Designing a minibinder against a Patescibacteria repeat protein

Our target is a secreted repeat protein with a Y-X4-D motif from a Patescibacteria bacterium, or possibly one domain of it. Its binding site combines a short helical stretch with aromatic residues on strands and several loops.

The target sequence is: MTLYKYTKDTNNVSNCTGQCAVMWPPYTVADQSNLSNVKPDVKGSVGTITRADGTLQVTYNGMPLYFYNKDAKPGDTTGQGVGGVWFVVAP

Our starting binder, 67 residues long, is: SVRDKIDWISQFIIENPKKAKRILKELRRFGVKIKDEKKQALLAFDFFMKNPKKAEEFYKVLKRMEQ

Backbone model:
């Protein structure tokens, strides 16, 4: 599924909480060891931030990553440009 | 397009928590059933996708709230 960034986030800080996280589900992993399953090609660093509920959201170059609830299948990019603040993360 | 307006509506709801009560009142007037306030934007999106003329009208309502 397509991943997005939110321009109102700051480095390693998610400002997408509450209803925002329902429409734009955070890309999470169960623990730090599962980061090996997240493979941005060689040009960026992958990390995590801990959300208020204790879940670990994946970051790419400090950008918290999200899905869009209204994308139906892999390859959909219907969240691109929404509100002028949501953009596809292309490695 | 109508889809662009529906996307804008959902994002406006997300970004204006201080207006949540006013927006909820308007959503209910349009026939949107909101049982969980955390799903306001999601439920509005789904409703207006099925009711595009109402989406156009609601868009205008929210633009007036924006001033």
């Amino acid at each position: 599924m397509t991943l997005y960034k939110y321009t109102k986030d700051t480095n390693n800080v998610s400002n997408c909480t509450g209803q925002c996280a329902v429409m734009w589900p955070p890309y999470t992993v169960a623990d730090q060891s599962n980061l090996s399953n997240v493979k941005p090609d060689v040009k960026g660093s992958v990390g995590t931030i801990t959300r208020a509920d204790g879940t670990l959201q994946v970051t790419y170059n400090g950008m918290p990553l999200y899905f869009y609830n209204k994308d139906a299948k892999p390859g959909d990019t219907t969240g691109q440009g929404v509100g002028g603040v949501w953009f596809v993360v292309a490695p | 397009s109508v889809r662009d307006k529906i996307d804008w509506i959902s994002q406006f709801i997300i970004e204006n928590p201080k207006k949540a009560k006013r927006i909820l009142k308007e959503l209910r007037r349009f026939g949107v059933k909101i049982k969980d306030e955390k799903k306001q934007a999601l439920l509005a999106f789904d409703f207006f996708m099925k009711n595009p003329k109402k989406a156009e009208e609601f868009y205008k309502v929210l633009k007036r709230m924006e001033q």

At the outset, the binder's first helix reaches target residues including Tyr6, Lys8, Val82 and Trp86, while its third helix meets Gln19, Val22, Met23 and Lys70. All structures here are computed, and each mutation's effect is inferred from a prediction rather than measured. We compare each variant with the template, the best design so far.

We begin with D7T in the first helix, where binder Asp7 hydrogen-bonds to target Tyr68 and rests against Val82. Predicted binding is unchanged, so the template stays. Threonine keeps the Val82 contact without the hydrogen bond, which suggests that this bond contributes little.

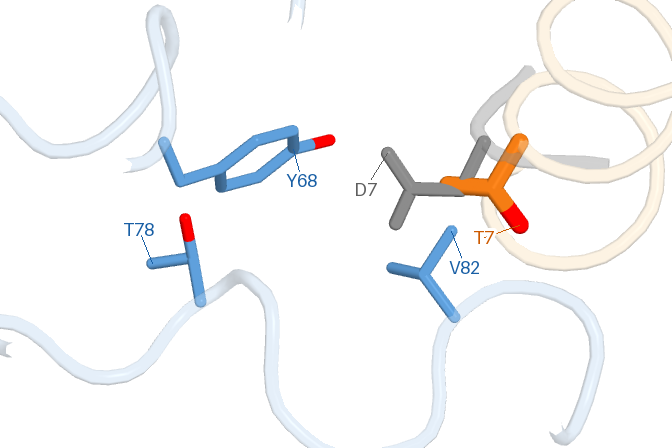
D7T is shown with the old side chain in gray, the new one in orange, and target Tyr68, Thr78 and Val82 in blue. In every panel, a dashed line is a polar contact in that particular model; the text counts only contacts that most of the models share.

Next is A41I in the third helix, where binder Ala41 makes a backbone hydrogen bond to target Gln19. Predicted binding is greatly improved, and this becomes the template. Isoleucine keeps that bond and nestles against target Gln19, Val22 and Met23, probably covering a hydrophobic surface that alanine cannot reach. Contacts shift elsewhere too: binder Gln11 gains a hydrogen bond to target Tyr6, and binder Glu37 a backbone bond to Gln19, while binder Asp7 loses its bond to Tyr68.

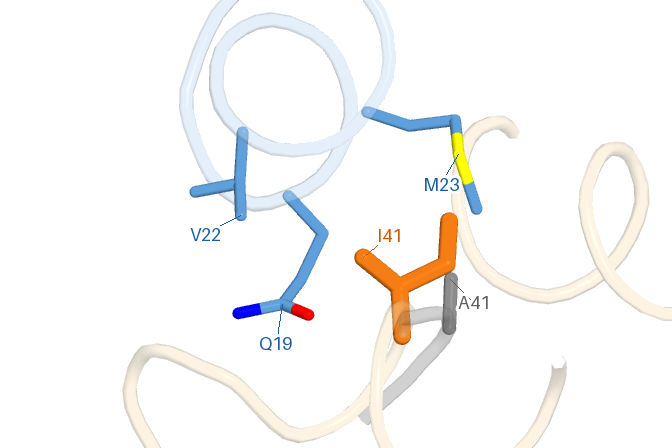
A41I appears with target Gln19, Val22 and Met23.

Next door comes Q40Y, at a glutamine that now only grazes target Gln19. The variant is predicted to bind more tightly, so the template now carries A41I+Q40Y. Tyrosine makes a backbone hydrogen bond to Gln19 and also lies against it, and binder Lys39 comes into contact with target Val22. The broad ring plausibly helps seat this end of the helix.

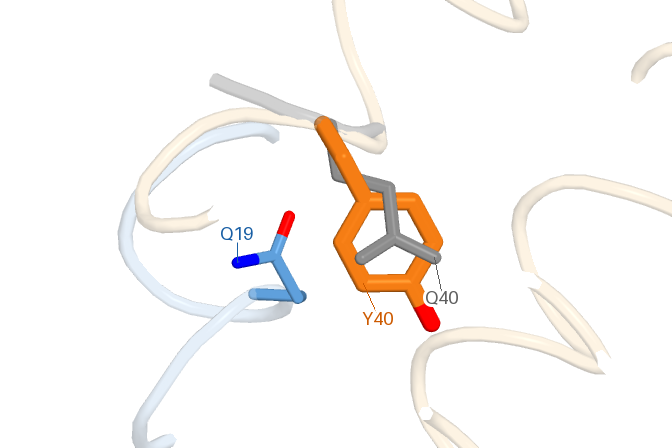
Q40Y is shown beside target Gln19.

E37L changes the preceding loop, where binder Glu37 has its backbone bond to target Gln19. The calculation strongly disfavors it. Leucine makes no lasting contact with the target. A backbone bond needs no particular side chain, so the hydrophobic replacement may act indirectly, by altering how the loop sits.

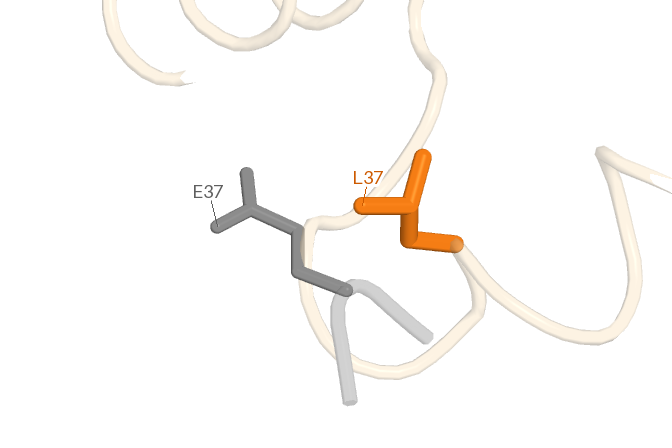
E37L is shown with the old binder overlaid on the new pose and no target residue near enough to draw.

D4E lengthens an acidic side chain in the first helix that has no consistent partner on the target. Predicted binding is unchanged, and we keep the template. Glutamate finds no partner either, as we might expect when the same charge sits outside the interface.

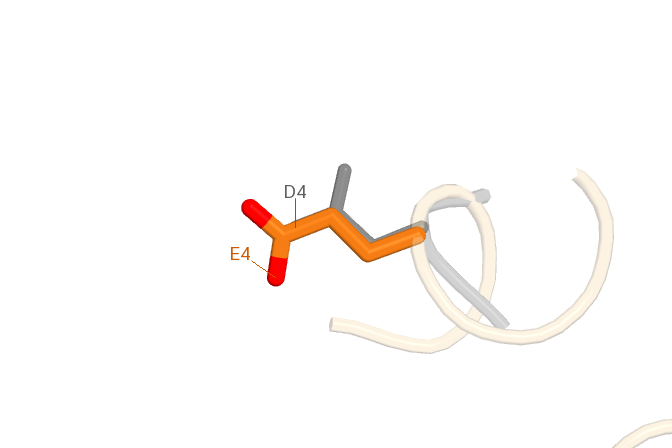
D4E appears with no target residue close enough to draw.

With L42Y we return to the third helix, where binder Leu42 touches target Val22, Met23 and Asn69. Predicted binding is reduced. Tyrosine retains only Val22, and the backbone bond from binder Glu37 disappears. The larger, polar-tipped ring probably fits this space less well than leucine.

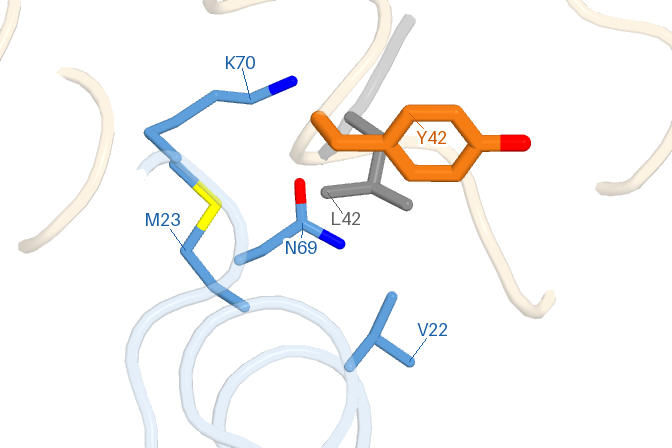
L42Y is shown among target Val22, Met23, Asn69 and Lys70.

A20N lies in the second helix, at an alanine that makes no regular contact with the target. It is predicted to be tolerated, without displacing the template. Asparagine also stays clear of the interface, which likely explains the indifference.

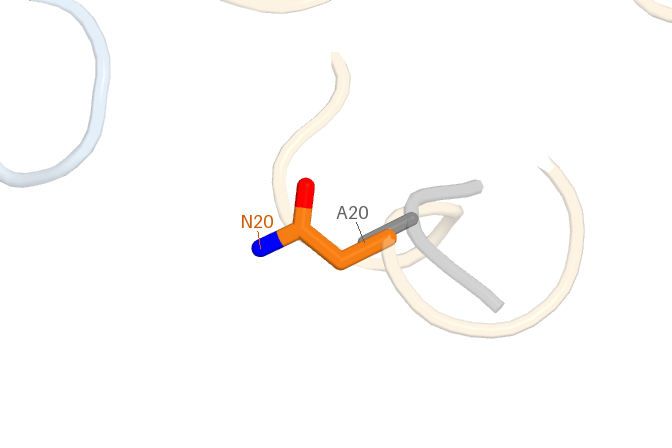
A20N is shown with no target residue within drawing range.

Now consider Q11D. In the first helix, binder Gln11 hydrogen-bonds to target Tyr6 and Trp86 and sits against Gly83 and Val85. This variant is predicted to bind more weakly. Aspartate holds none of those contacts, and although binder Glu15 picks up a bond to Tyr6, the Glu37 backbone bond goes. Shorter reach, added charge or both could be responsible.

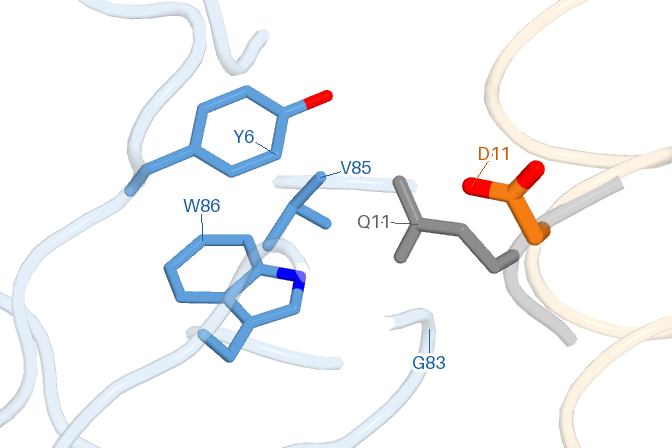
Q11D appears with target Tyr6, Gly83, Val85 and Trp86.

K38E reverses a charge in the loop, where binder Lys38 makes a backbone hydrogen bond to target Gln19. Predicted binding is unchanged, as is the template. Glutamate makes the same bond, so the main chain seems to matter more here than the charge.

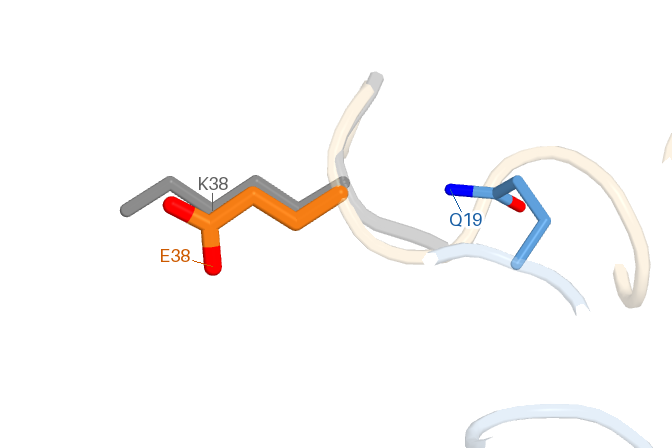
K38E is shown next to target Gln19.

F45W enlarges an aromatic residue in the third helix that leans on target Met23 and Lys70. The mutation is predicted to be tolerated, but is not carried forward. Tryptophan touches the same residues, and its extra surface apparently finds nothing more to do.

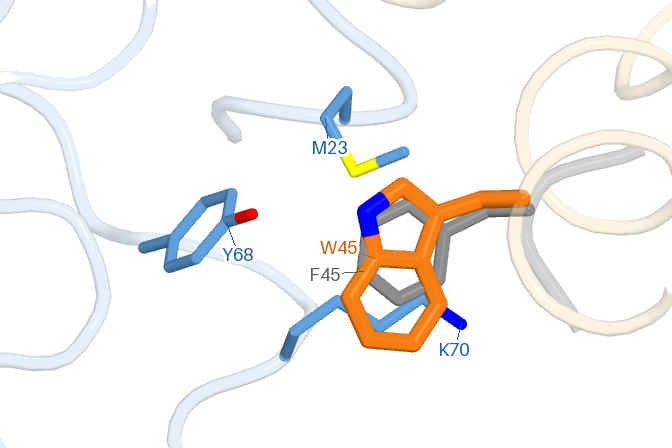
F45W appears with target Met23, Tyr68 and Lys70.

Q11N keeps the amide but shortens the binder side chain that bonds to target Tyr6 and Trp86. The calculation disfavors it. Asparagine loses those bonds and merely brushes target Val85. Since no charge is added, this points to reach as part of what glutamine provides.

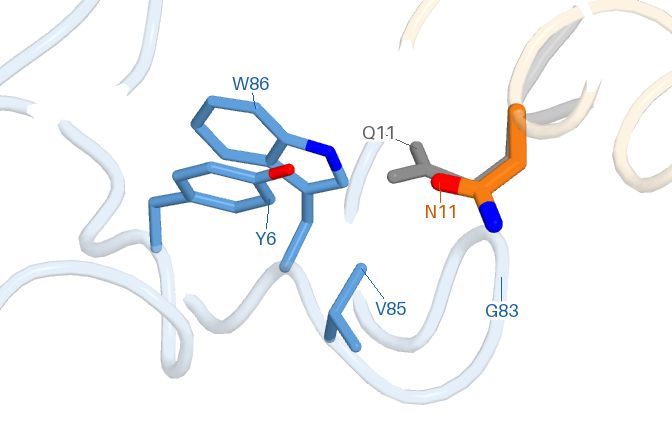
Q11N is shown with target Tyr6, Gly83, Val85 and Trp86.

Y40P replaces the binder tyrosine that lies against target Gln19 and bonds to it through the backbone. Predicted binding is sharply reduced. Proline still touches Gln19, but the backbone bonds from binder positions 40 and 37 are gone. Proline has no amide hydrogen to donate and restricts the main chain, and either property could disrupt this arrangement.

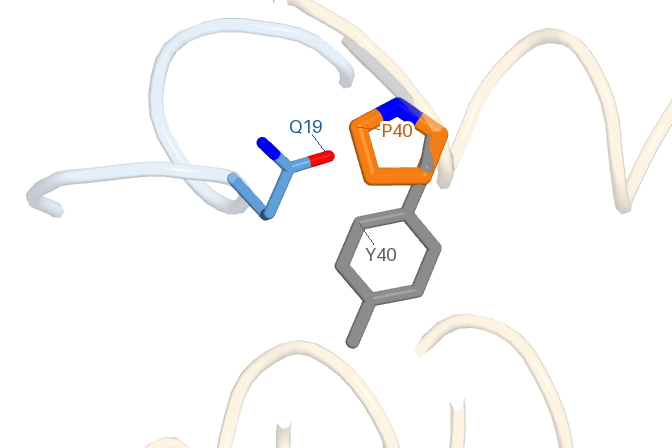
Y40P appears beside target Gln19.

E15R reverses the charge of binder Glu15, a first-helix residue that forms a salt bridge with target Lys8. The change is predicted to be damaging. Arginine finds no stable partner, binder Gln11 slips from target Tyr6 and Val85 toward Val82, and the Glu37 backbone bond is lost. Placing a positive charge near Lys8 is the likely trigger.

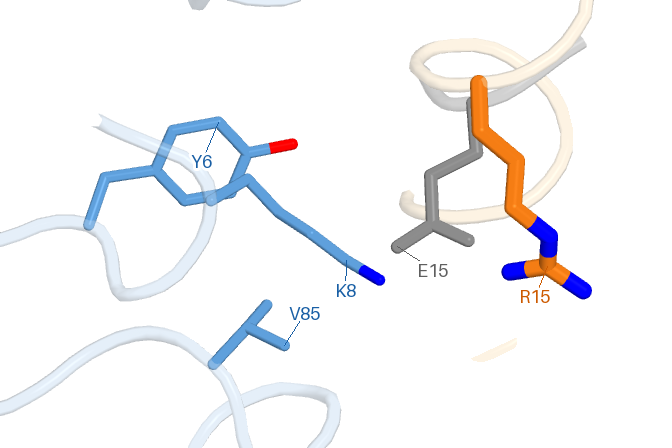
E15R is shown with target Tyr6, Lys8 and Val85.

Q11E keeps the length of binder Gln11 but swaps the amide that bonds to target Tyr6 and Trp86 for a carboxylate. Predicted binding is reduced. Glutamate only skims Tyr6, Val85 and Trp86, and binder Glu37 again loses its bond. Taken with aspartate and asparagine, this suggests that the position needs both length and a neutral amide.

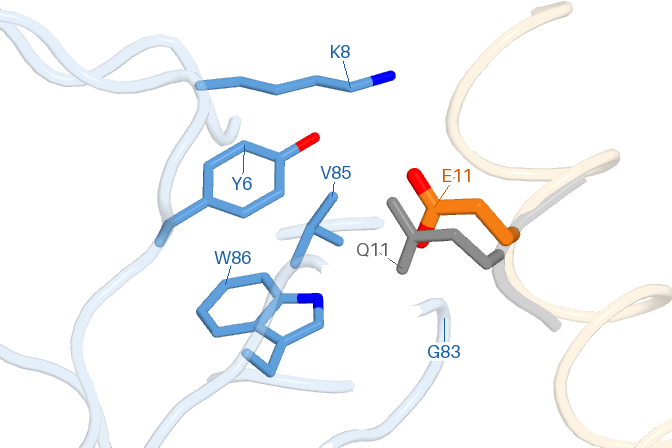
Q11E appears among target Tyr6, Lys8, Gly83, Val85 and Trp86.

D7N removes the charge from binder Asp7, which in this template simply rests on target Val82. Predicted binding is unchanged, and aspartate stays. Asparagine preserves the contact, as threonine does, so a negative charge appears unnecessary here.

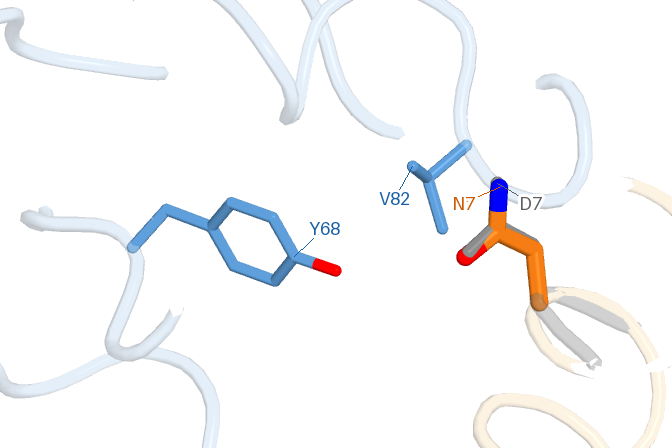
D7N is shown with target Tyr68 and Val82.

S10P puts proline into the first helix, where binder Ser10 is in only faint contact with target Met23. This variant is predicted to bind more weakly. Proline actually makes fuller contact with Met23, so the contacts do not explain the result. Strain from a proline within a helix is a reasonable guess.

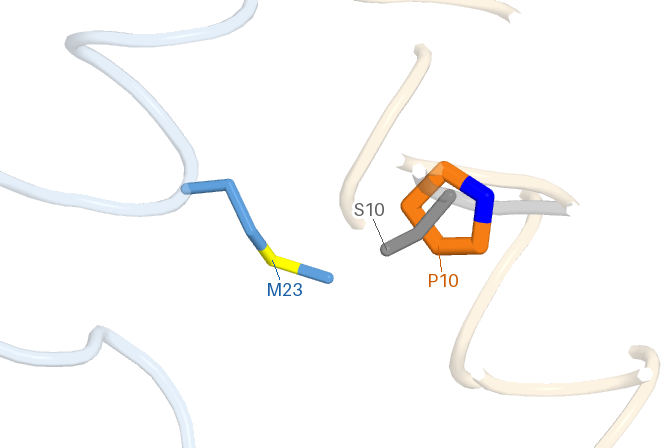
S10P appears next to target Met23.

L42I moves the branch point of the binder leucine that meets target Val22, Met23 and Asn69. It is predicted to be tolerated, leaving the template in place. Isoleucine keeps those partners and adds Lys70, so a compact aliphatic group seems to suit the spot. The backbone bond from binder Glu37 vanishes here too, which cautions us against blaming that loss alone in other variants.

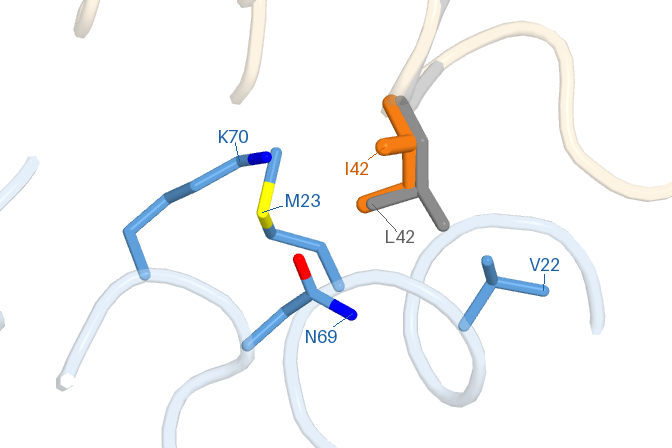
L42I is shown among target Val22, Met23, Asn69 and Lys70.

I14V trims binder Ile14, which touches target Cys20 from the first helix. Predicted binding is unchanged, and the template keeps isoleucine. Valine still reaches Cys20, so the extra carbon looks dispensable.

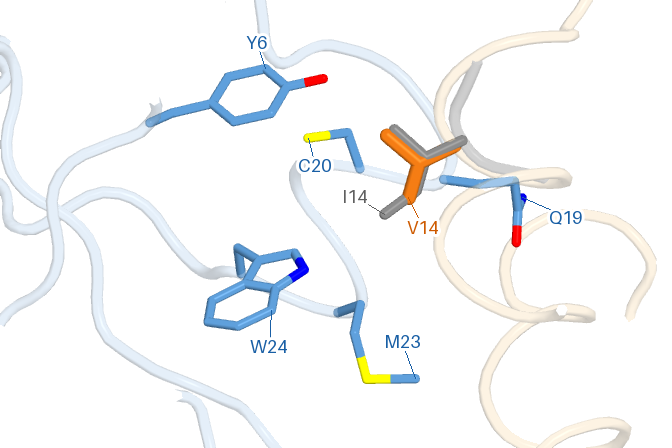
I14V appears with target Tyr6, Gln19, Cys20, Met23 and Trp24.

The best design overall is therefore A41I+Q40Y. It is predicted to bind far more tightly than the starting binder, and its interface is modelled with confidence.

Its sequence is: SVRDKIDWISQFIIENPKKAKRILKELRRFGVKIKDEKKYILLAFDFFMKNPKKAEEFYKVLKRMEQ

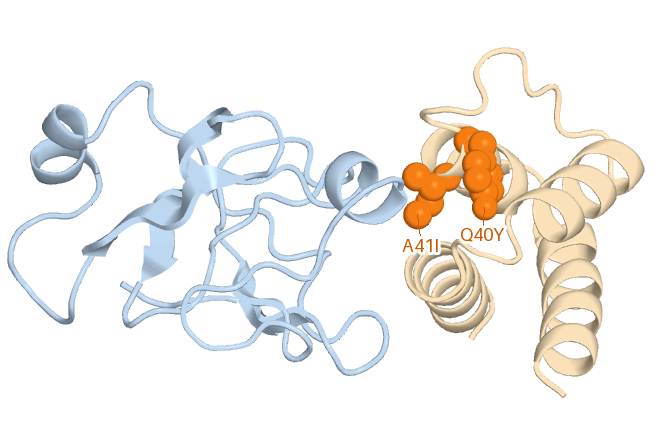
The whole final complex shows the target in pale blue and the binder in pale orange, with the A41I+Q40Y side chains as orange spheres.

So what does this target want? The predictions favor covering target Gln19, Val22 and Met23 with the start of the binder's third helix: tyrosine at 40, hydrophobic isoleucine at 41, and leucine or isoleucine at 42. Backbone hydrogen bonds from this helix and the preceding loop converge on Gln19. Further along, either phenylalanine or tryptophan serves at binder position 45, and binder Asp46 pairs with target Lys70, though no variant tests that pair.

On the first helix, the predictions favor glutamine at 11 to bridge target Tyr6 and Trp86, and glutamate at 15 opposite target Lys8. Binder positions 4, 7, 14, 20 and 38 accept the replacements tried. The calculations advise against shortening or charging residue 11, placing a positive charge at 15, putting leucine at 37 or tyrosine at 42, and introducing proline at 10 or 40.